Biochemist: The target is a bacteriocin-protection protein of the YdeI/OmpD-associated family, from Actinomyces.

Target sequence: MSNEQTGIPAELAEALSGNETAEKIFAALPSSHQNEYLRWIGEAKRAETRQRRAAKAVEMLVDKHG

Starting antibody Fv, numbered sequentially along each chain: VH: QVQLVQSGAEVKKPGSSVKVSCKASGGRIRDFRISWVRQAPGQGLEWMGWIIPFMDLTNYAQKFQGRVIITADESSNTAYMELNSLKSEDTAVYYCAKVLDEYYYSGGYYGTYALDIWGQGTMVTVSS VL: DIVLTQTPLSLPVSLGDQASISCRSSQSLLYNDIYNSLHWYLQKPGQSPKLLIYKGSDRFSGVPDRFSGSGSGTDFTLKISRVEAEDLGVYFCSQNDLDDEITFGAGTKLELK

Co-folded model of the target and the binder:
Amino acid sequence: MSNEQTGIPAELAEALSGNETAEKIFAALPSSHQNEYLRWIGEAKRAETRQRRAAKAVEMLVDKHG
Amino acid sequence: QVQLVQSGAEVKKPGSSVKVSCKASGGRIRDFRISWVRQAPGQGLEWMGWIIPFMDLTNYAQKFQGRVIITADESSNTAYMELNSLKSEDTAVYYCAKVLDEYYYSGGYYGTYALDIWGQGTMVTVSS
Amino acid sequence: DIVLTQTPLSLPVSLGDQASISCRSSQSLLYNDIYNSLHWYLQKPGQSPKLLIYKGSDRFSGVPDRFSGSGSGTDFTLKISRVEAEDLGVYFCSQNDLDDEITFGAGTKLELK
């Protein structure tokens, strides 16, 4: 069932939209690796935490794969 | 069944460093989230930080920021905690512990951060 | 910073007694009226802590049903309906409401009279 609008937390979607390099890297990851970022960001209870994690994820994507 | 086995007791002088290992079996360290917790003699538990090894991502308690380094090595299936600039107040048993991998769905996933599997502990004694 | 206050710090009992241990949080640990980010551990003498109760009331796998957790928000209770020798030790509550940190209460020592 596709029960999520995008399947990506809003905070991650916004962070990726602001960094074309990270967005391309993320889209090219295997689904298992994408899911680890989604899980880590989406499991945070506080929006502020999800925002910090999304920003960090963008940084990590560029640093590890850029 | 997952197990965490830690390195042996250490005696250190003030100003030195210690690096405690935490070897996982029954699962891959990269799939775990590992916290480090210490307990001074006769005292309570004090959280130091955690790592998500797959992401090589760490978070440290403010008290230990700048002195603690938590790492993981997938090839040896081992997590490490290094504490620098040791003081006598750092004398404690140091534990590694795995975060319980359970989610609650309510518009998302929620980590509990309960610690379900603990290592046996490593006594670190800092004396002059 | 969230502070967890446990009471009592020491609880002398006889085997077979009912025991009750309190954990009070300086801030609510309830998320979205569903999830309490509070957990209970037992540390037996000479051993590592072991998880007993998580999310305020859920018994961890293998934990006997004489252990029960209750409460929500700021006030939480761990009860043991009938204390056995294997239950002796120090009980800790913990919280992770801020997502990026874990804190522990000071502990409650359950010991024989």
């Amino acid at each position: 069932m596709s029960n999520e609008q995008t399947g990506i937390p809003a905070e991650l979607a916004e962070a990726l939209s602001g960094n074309e390099t990270a967005e391309k890297i993320f889209a090219a990851l295997p689904s298992s690796h994408q899911n680890e970022y989604l899980r880590w960001i989406g499991e945070a209870k506080r929006a502020e935490t999800r925002q910090r994690r999304a920003a960090k994820a963008v940084e990590m994507l560029v640093d590890k794969h850029g | 069944q997952v197990q965490l086995v830690q390195s042996g007791a250490e005696v250190k002088k003030p100003g030195s460093s210690v690096k405690v290992s935490c070897k996982a079996s029954g699962g891959r360290i990269r799939d775990f989230r590992i916290s480090w917790v210490r307990q001074a003699p006769g005292q309570g538990l004090e959280w130091m930080g955690w790592i998500i090894p797959f992401m090589d991502l760490t978070n440290y308690a403010q008290k230990f920021q700048g002195r603690v380094i938590i790492t993981a090595d997938e090839s040896s299936n081992t997590a490490y905690m290094e504490l620098n600039s040791l003081k006598s107040e750092d004398t404690a048993v140091y534990y590694c512990a795995k975060v319980l991998d359970e989610y609650y769905y309510s518009g998302g996933y929620y980590g509990t951060y309960a610690l379900d599997i603990w290592g046996q502990g490593t006594m670190v004694t800092v004396s002059s | 910073d969230i502070v967890l206050t446990q009471t009592p710090l020491s609880l002398p009992v006889s085997l077979g007694d009912q025991a009750s241990i309190s954990c009070r949080s300086s801030q609510s640990l309830l998320y979205n009226d569903i999830y309490n980010s509070l957990h209970w551990y037992l540390q037996k003498p000479g051993q590592s802590p072991k998880l007993l109760i998580y999310k305020g009331s859920d018994r961890f796998s293998g934990v006997p049903d004489r252990f029960s957790g209750s409460g929500s928000g700021t006030d939480f209770t761990l009860k043991i309906s009938r204390v056995e020798a294997e239950d002796l030790g120090v009980y800790f509550c913990s919280q992770n409401d801020l997502d990026d940190e874990i804190t522990f209460g000071a502990g409650t020592k359950l010991e024989l009279k």

All structures and binding outcomes here are computed predictions rather than measurements.

What does heavy-chain Met55Leu, in CDR-H2, do?

Structural biologist: The modelled interaction gets stronger, and this design becomes the template. Methionine lies against target Tyr37, Trp40 and Met60. Leucine keeps Tyr37, trades the others for Glu36, and hydrogen-bonds through its backbone to target Lys64. A shorter, less flexible hydrophobic side chain may seat the loop better.

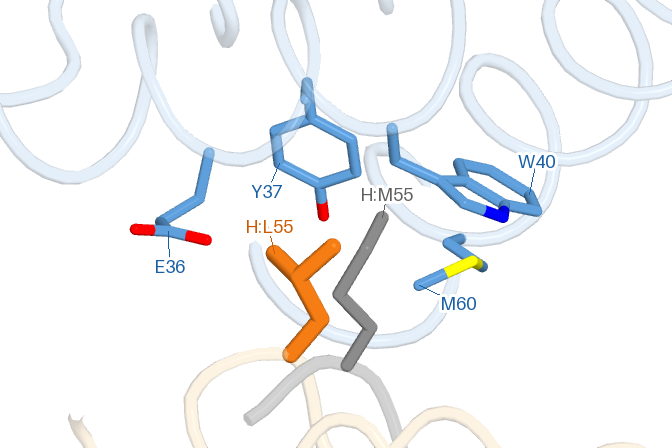
Heavy-chain Met55Leu near target Glu36, Tyr37, Trp40 and Met60, with the old side chain gray, the new one orange and target residues blue. Each close-up shows one of several predicted models, with close polar atoms joined by dashes; the text goes by what most predictions agree on, which may be fewer bonds.

Biochemist: And heavy-chain Tyr109Asp, in CDR-H3?

Structural biologist: It is computed to be neutral, so the template stays. Tyrosine rests against target Glu43, while aspartate finds no lasting partner. The ring seems dispensable.

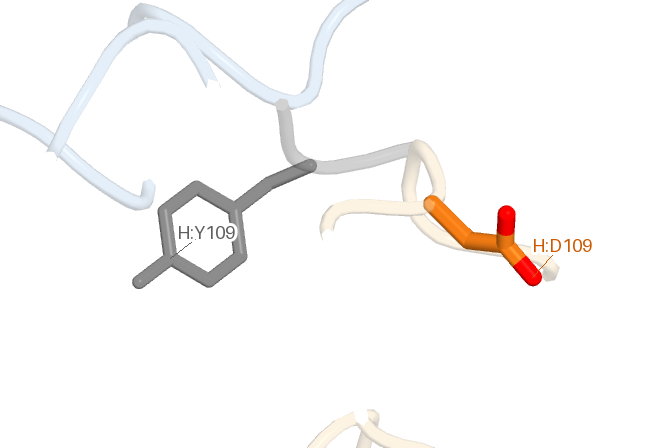
Heavy-chain Tyr109Asp, with the old binder overlaid on the new pose and no target residue close enough to draw.

Biochemist: What about heavy-chain Arg33Met with light-chain Leu98Asp, Asp99Gln and Asp100Trp?

Structural biologist: The calculation strongly disfavors them. In the template, heavy-chain Arg33 forms a salt bridge with target Glu43. Light-chain Leu98 grazes target Arg46, Asp99 hydrogen-bonds to target Thr49 and the Lys45 backbone, and Asp100 pairs with target Arg52 and Arg53. The variant cannot be placed reliably. Lost charge pairing is a plausible cause, but no substitution is isolated.

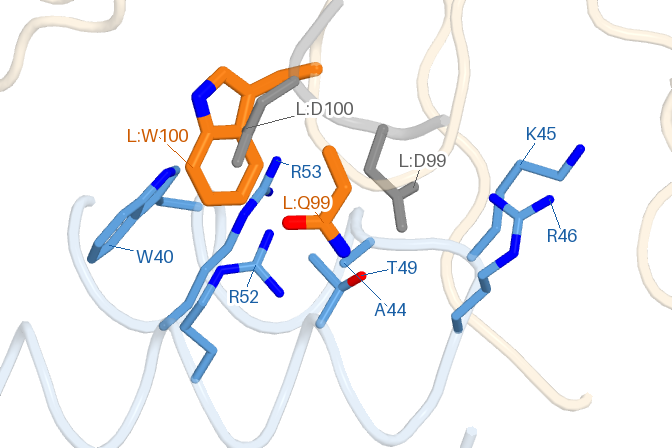
Light-chain Asp99Gln and Asp100Trp, overlaid on the earlier pose, near target Lys45, Thr49, Arg52 and Arg53.

Biochemist: How do heavy-chain Leu57Gly and Asp101Thr fare with light-chain Leu29Tyr and Asp97Glu?

Structural biologist: The modelled interaction gets much weaker. Heavy-chain Leu57 covers target Trp40 and Met60, and Asp101 just reaches target Arg39. Light-chain Asp97 forms a salt bridge with target Arg46, while Leu29 has no regular partner. No dependable pose emerges for the variant. Glycine would leave a hydrophobic patch uncovered, though the other changes may share the blame.

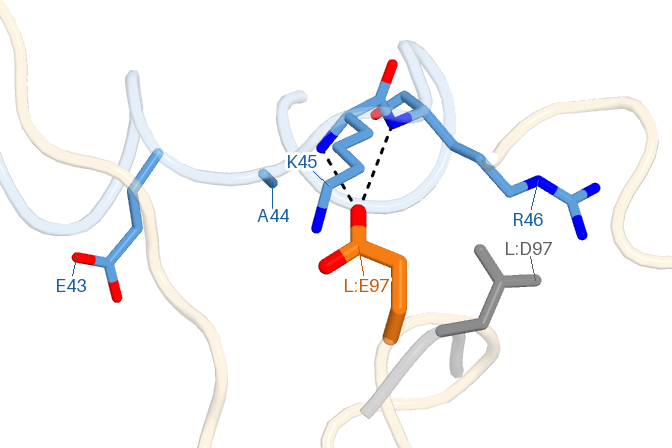
Light-chain Asp97Glu near target Glu43, Ala44, Lys45 and Arg46.

Biochemist: Suppose we combine heavy-chain Arg33Lys and Leu55Ile with light-chain Tyr31Arg and Asp97Pro.

Structural biologist: That is computed to be highly unfavorable. These positions engage target Glu43, Tyr37, Lys45 and Arg46, respectively, in the template, and the new contacts are too uncertain to read. Light-chain Arg31 might repel target Lys45, and proline cannot form a salt bridge, but the causes cannot be separated.

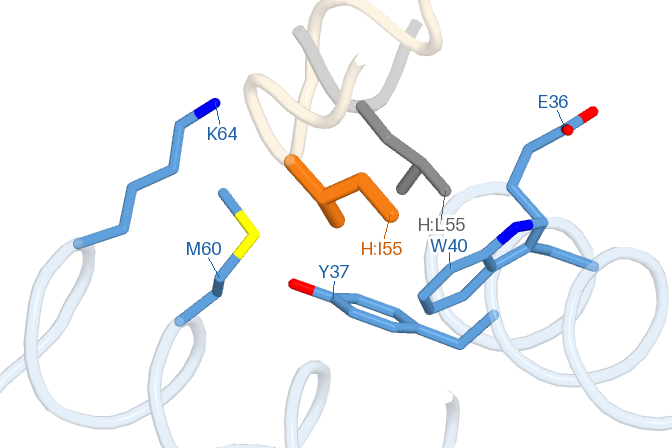
Heavy-chain Leu55Ile near target Glu36, Tyr37, Trp40, Met60 and Lys64.

Biochemist: What happens with heavy-chain Gly108Tyr?

Structural biologist: The calculation shows no real preference, and the template is kept. This CDR-H3 glycine only brushes target Met1, whereas tyrosine reaches target Pro9, Gly42 and Arg50. Extra contact here brings no predicted gain.

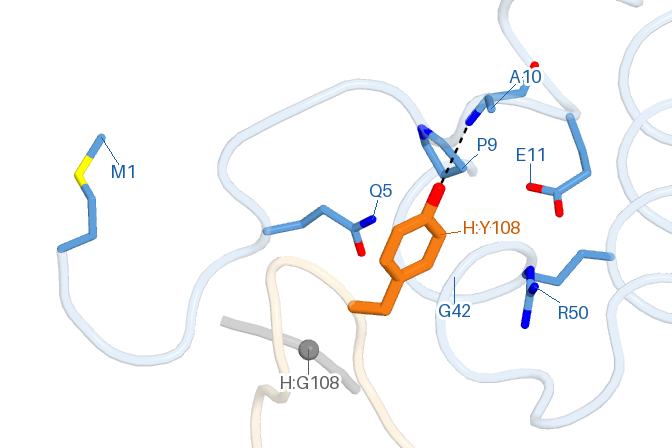
Heavy-chain Gly108Tyr near target Met1, Pro9, Gly42 and Arg50.

Biochemist: And heavy-chain Phe54Thr with light-chain Leu29Ser, Leu98Tyr and Asp99Asn?

Structural biologist: The calculation disfavors that design. Heavy-chain Phe54 sits against target Ser32, His33 and Glu36, and light-chain Asp99 against target Ala44, Lys45 and Thr49; the two leucines make little or no contact. The variant's placement is uncertain. Less hydrophobic surface at heavy-chain 54 or the lost charge at light-chain 99 could each matter.

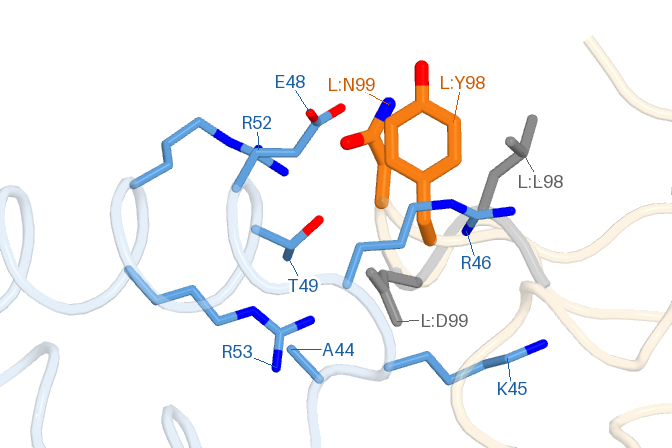
Light-chain Asp99Asn and Leu98Tyr, overlaid on the earlier pose, near target Ala44, Lys45, Arg46 and Thr49.

Biochemist: What does heavy-chain Ser106Gly do in CDR-H3?

Structural biologist: The modelled interaction is essentially unchanged, as is the template. Serine has no consistent partner, and glycine only skims target Gln5 and Thr6. Light-chain Tyr31 loses its hydrogen bond to the target Lys45 backbone without evident cost.

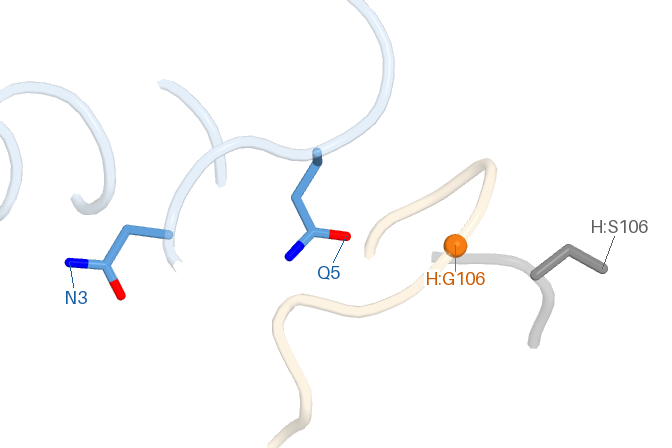
Heavy-chain Ser106Gly near target Asn3 and Gln5.

Biochemist: How about heavy-chain Leu55Tyr?

Structural biologist: It is computed to be very unfavorable. Leucine nestles against target Glu36 and Tyr37, with its backbone bonded to Lys64, while the tyrosine design has no trustworthy pose. Since methionine and leucine both fit, the rigid, polar-tipped ring may be too bulky for this spot.

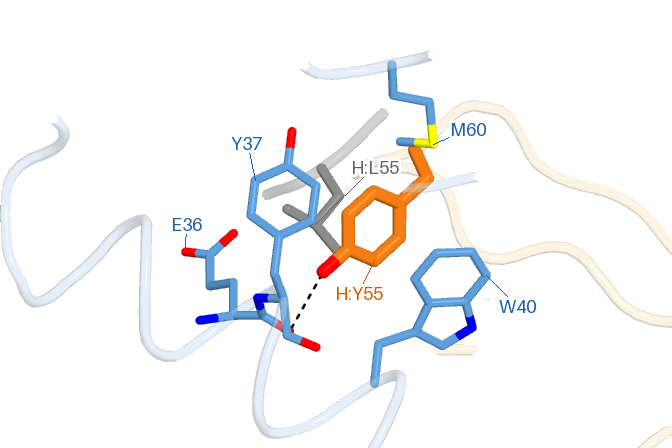
Heavy-chain Leu55Tyr near target Glu36, Tyr37, Trp40 and Met60.

Biochemist: And an acid in CDR-H3, heavy-chain Gly108Asp?

Structural biologist: The result is computed to be neutral, so it is not adopted. Glycine's faint contact with target Met1 goes, aspartate gains nothing, and heavy-chain Leu57 slips off target Met60. With glycine, tyrosine and aspartate all comparable, position 108 appears permissive.

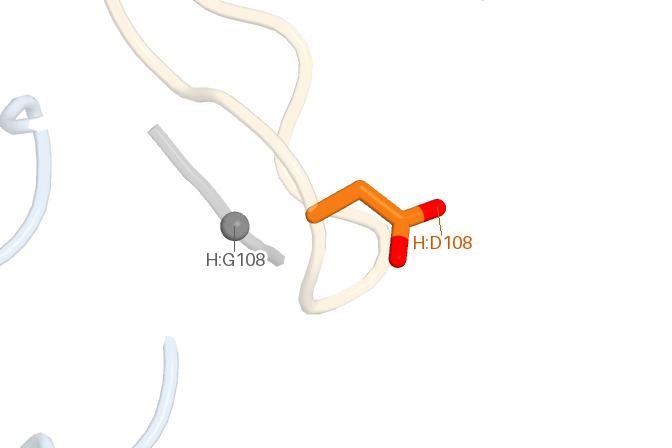
Heavy-chain Gly108Asp, with the old binder overlaid on the new pose and no target residue near enough to show.

Biochemist: What follows from heavy-chain Tyr103Ile, in the same loop?

Structural biologist: The modelled interaction holds level, and the template stands. Tyrosine leans on target Arg39 and isoleucine does not, but heavy-chain Arg33 now lies against that arginine, perhaps compensating.

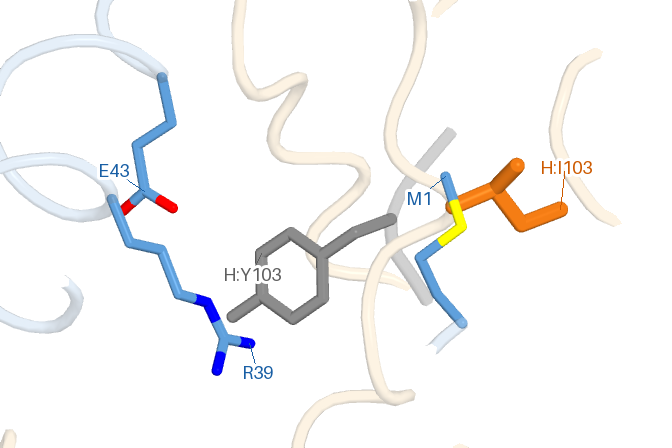
Heavy-chain Tyr103Ile near target Met1, Arg39 and Glu43.

Biochemist: And a larger ring, heavy-chain Tyr103Trp?

Structural biologist: It is neither favored nor disfavored by the calculation, so tyrosine stays. Tryptophan keeps the contact with target Arg39. Aromatic rings often suit arginine, but the isoleucine result suggests this pairing is optional.

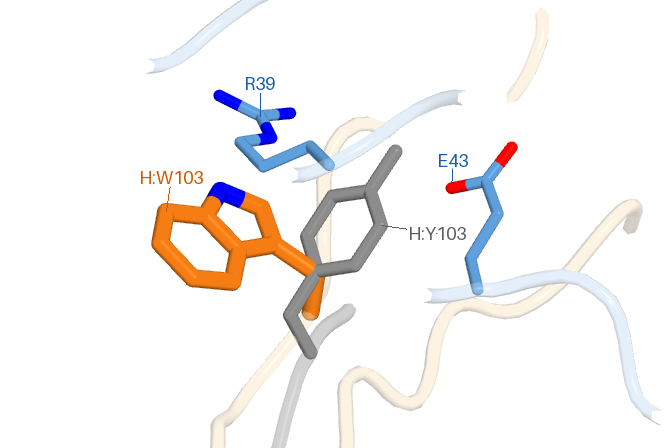
Heavy-chain Tyr103Trp near target Arg39 and Glu43.

Biochemist: What about heavy-chain Phe54Leu, in CDR-H2?

Structural biologist: The calculation favors it, making this the template. Like phenylalanine, leucine contacts target Ser32, His33 and Glu36. The difference lies in other heavy-chain residues: Arg33 gains a salt bridge with target Glu36, Ile52 meets that same glutamate, and Leu55 reaches target His33. The smaller side chain probably lets the loop settle closer to the helix.

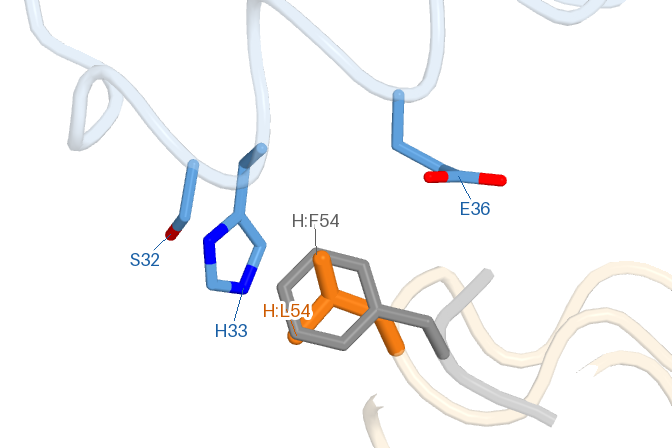
Heavy-chain Phe54Leu near target Ser32, His33 and Glu36.

Biochemist: How does heavy-chain Leu54Ile do alongside light-chain Ser37Thr, Asn96Thr and Asp100Asn?

Structural biologist: The modelled interaction becomes far weaker. Isoleucine keeps leucine's partners and adds a backbone hydrogen bond to target His33, and heavy-chain Tyr109 reaches target Leu38. However, heavy-chain Ile52 and Leu55 lose target Glu36 and His33, respectively. Light-chain 37 and 96 lose their slight contact with target Lys45. Target Arg53 loses both its salt bridge to light-chain 100 and its hydrogen bond to heavy-chain Tyr113. Abandoning that arginine may be costly, though no single change can be blamed.

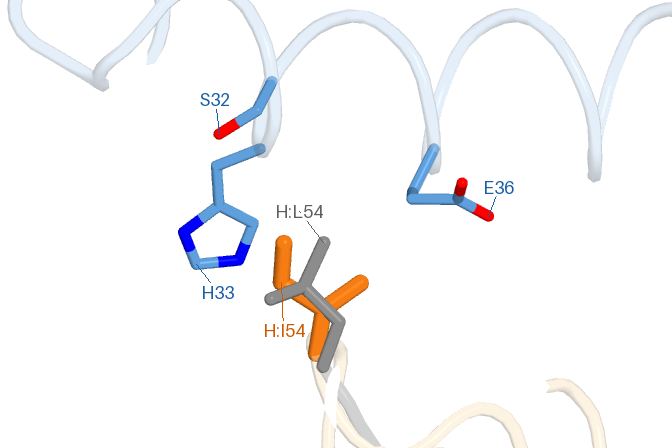
Heavy-chain Leu54Ile near target Ser32, His33 and Glu36.

Biochemist: What of heavy-chain Tyr104Met, Gly107Trp and Tyr109Met with light-chain Tyr35Asn?

Structural biologist: Together they are computed to be neutral, and the template remains. In the heavy chain, position 104 stays unengaged, 107 trades a glancing contact with target Gln5 for Met1, and 109 leaves target Gly42 and only grazes Glu43. Light-chain 35 lets go of target Lys45. Meanwhile heavy-chain Tyr110 picks up target Ala44 and Lys45, and heavy-chain Gly111 bonds backbone to backbone with target Glu43. Gains and losses may cancel.

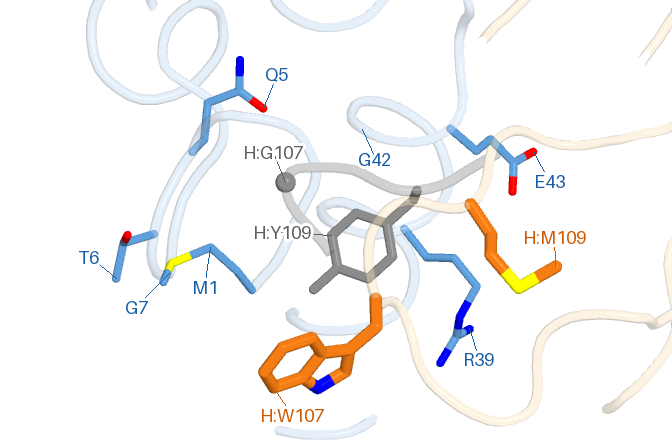
Heavy-chain Tyr109Met and Gly107Trp near target Met1, Gln5, Gly42 and Glu43.

Biochemist: And heavy-chain Leu54Phe, Leu57Tyr, Ser106Gly and Tyr110Trp?

Structural biologist: That combination is disfavored by the calculation. Tyr57 adds target Lys56 to Trp40 and Met60, Trp110 shifts from target Glu43 to Lys45, Gly106 loses a faint contact with target Gln5, and heavy-chain Leu55 gains target Trp40. But Phe54 misses target Ser32, and the neighboring contacts that arrived with Leu54 disappear. That points toward the restored phenylalanine without isolating it.

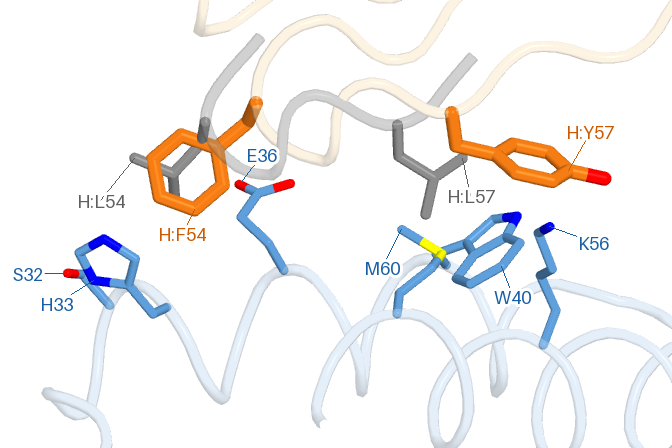
Heavy-chain Leu54Phe and Leu57Tyr near target His33, Glu36, Trp40, Lys56 and Met60.

Biochemist: What about heavy-chain Asp101Arg and Tyr109Asp with light-chain Tyr31Phe and Asp97Phe?

Structural biologist: They are computed to be favorable and enter the template. Heavy-chain Arg101 lies against target Arg39, which aspartate hardly reached; arginines can stack despite their like charges. Heavy-chain 109 gives up target Gly42 and Glu43. Light-chain Phe31 keeps tyrosine's contact with target Lys45, and light-chain 97, unengaged in the preceding template, now brushes Lys45 and Arg46. Heavy-chain Gly111 gains a backbone hydrogen bond with target Glu43, while heavy-chain Arg33 loses target Glu36. Tyr109Asp alone was neutral earlier, but these contacts do not reveal which change helps.

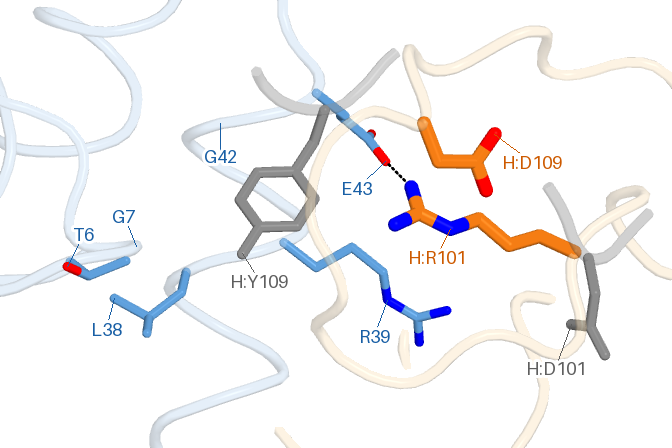
Heavy-chain Tyr109Asp and Asp101Arg near target Arg39, Gly42 and Glu43.

Biochemist: And heavy-chain Tyr113Arg, in CDR-H3?

Structural biologist: The modelled interaction gets weaker. Tyrosine hydrogen-bonds to target Glu43 and Arg53. Arginine forms a salt bridge with Glu43 and bonds to its backbone, but drops Arg53. Backbone hydrogen bonds from heavy-chain Thr58 to target Lys56 and heavy-chain Gly111 to target Glu43 also vanish, as does the salt bridge between light-chain Asp99 and target Lys45. A neutral hydroxyl can link opposite charges, whereas arginine probably suits only the acid.

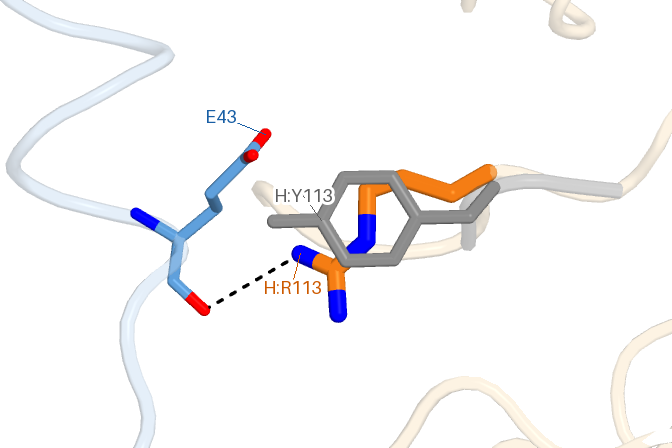
Heavy-chain Tyr113Arg beside target Glu43, with the old binder overlaid on the new pose.

Biochemist: Which design comes out best overall?

Structural biologist: The one carrying heavy-chain Phe54Leu, Met55Leu, Asp101Arg and Tyr109Asp with light-chain Tyr31Phe and Asp97Phe. Its modelled interaction is much stronger than the starting design's, with moderate confidence in the interface.

Its sequence is: VH: QVQLVQSGAEVKKPGSSVKVSCKASGGRIRDFRISWVRQAPGQGLEWMGWIIPLLDLTNYAQKFQGRVIITADESSNTAYMELNSLKSEDTAVYYCAKVLREYYYSGGDYGTYALDIWGQGTMVTVSS VL: DIVLTQTPLSLPVSLGDQASISCRSSQSLLFNDIYNSLHWYLQKPGQSPKLLIYKGSDRFSGVPDRFSGSGSGTDFTLKISRVEAEDLGVYFCSQNFLDDEITFGAGTKLELK

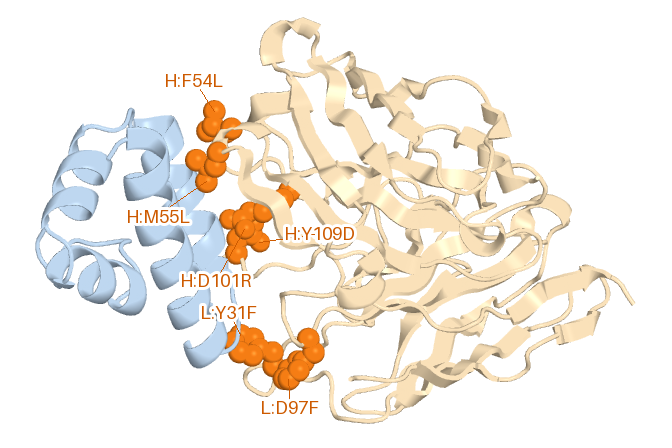
The whole final complex, with the target pale blue, the binder pale orange and side chains that differ from the start as orange spheres.

Biochemist: So what does this target want from a binder?

Structural biologist: The predictions favor compact hydrophobic side chains along the target helix bearing His33, Glu36, Tyr37 and Trp40. Leucine at heavy-chain 54 and 55 has the most direct support, with heavy-chain Trp50, Ile52 and Leu57 covering target Trp40.

They also favor a polar network around target Glu43: a positive charge at heavy-chain 33, the backbone of heavy-chain Gly111, and a tyrosine at heavy-chain 113 that also reaches target Arg53. Acids at light-chain 99 and 100 complement target Lys45, Arg52 and Arg53, and a ring at light-chain 31 rests against Lys45, though the evidence for these comes from combined substitutions.

Heavy-chain 103, 106, 108 and 109 tolerate change without predicted gain on their own. The calculations argue against tyrosine at heavy-chain 55, arginine at heavy-chain 113 and, less certainly, removing the charges at heavy-chain 33 or light-chain 99 and 100.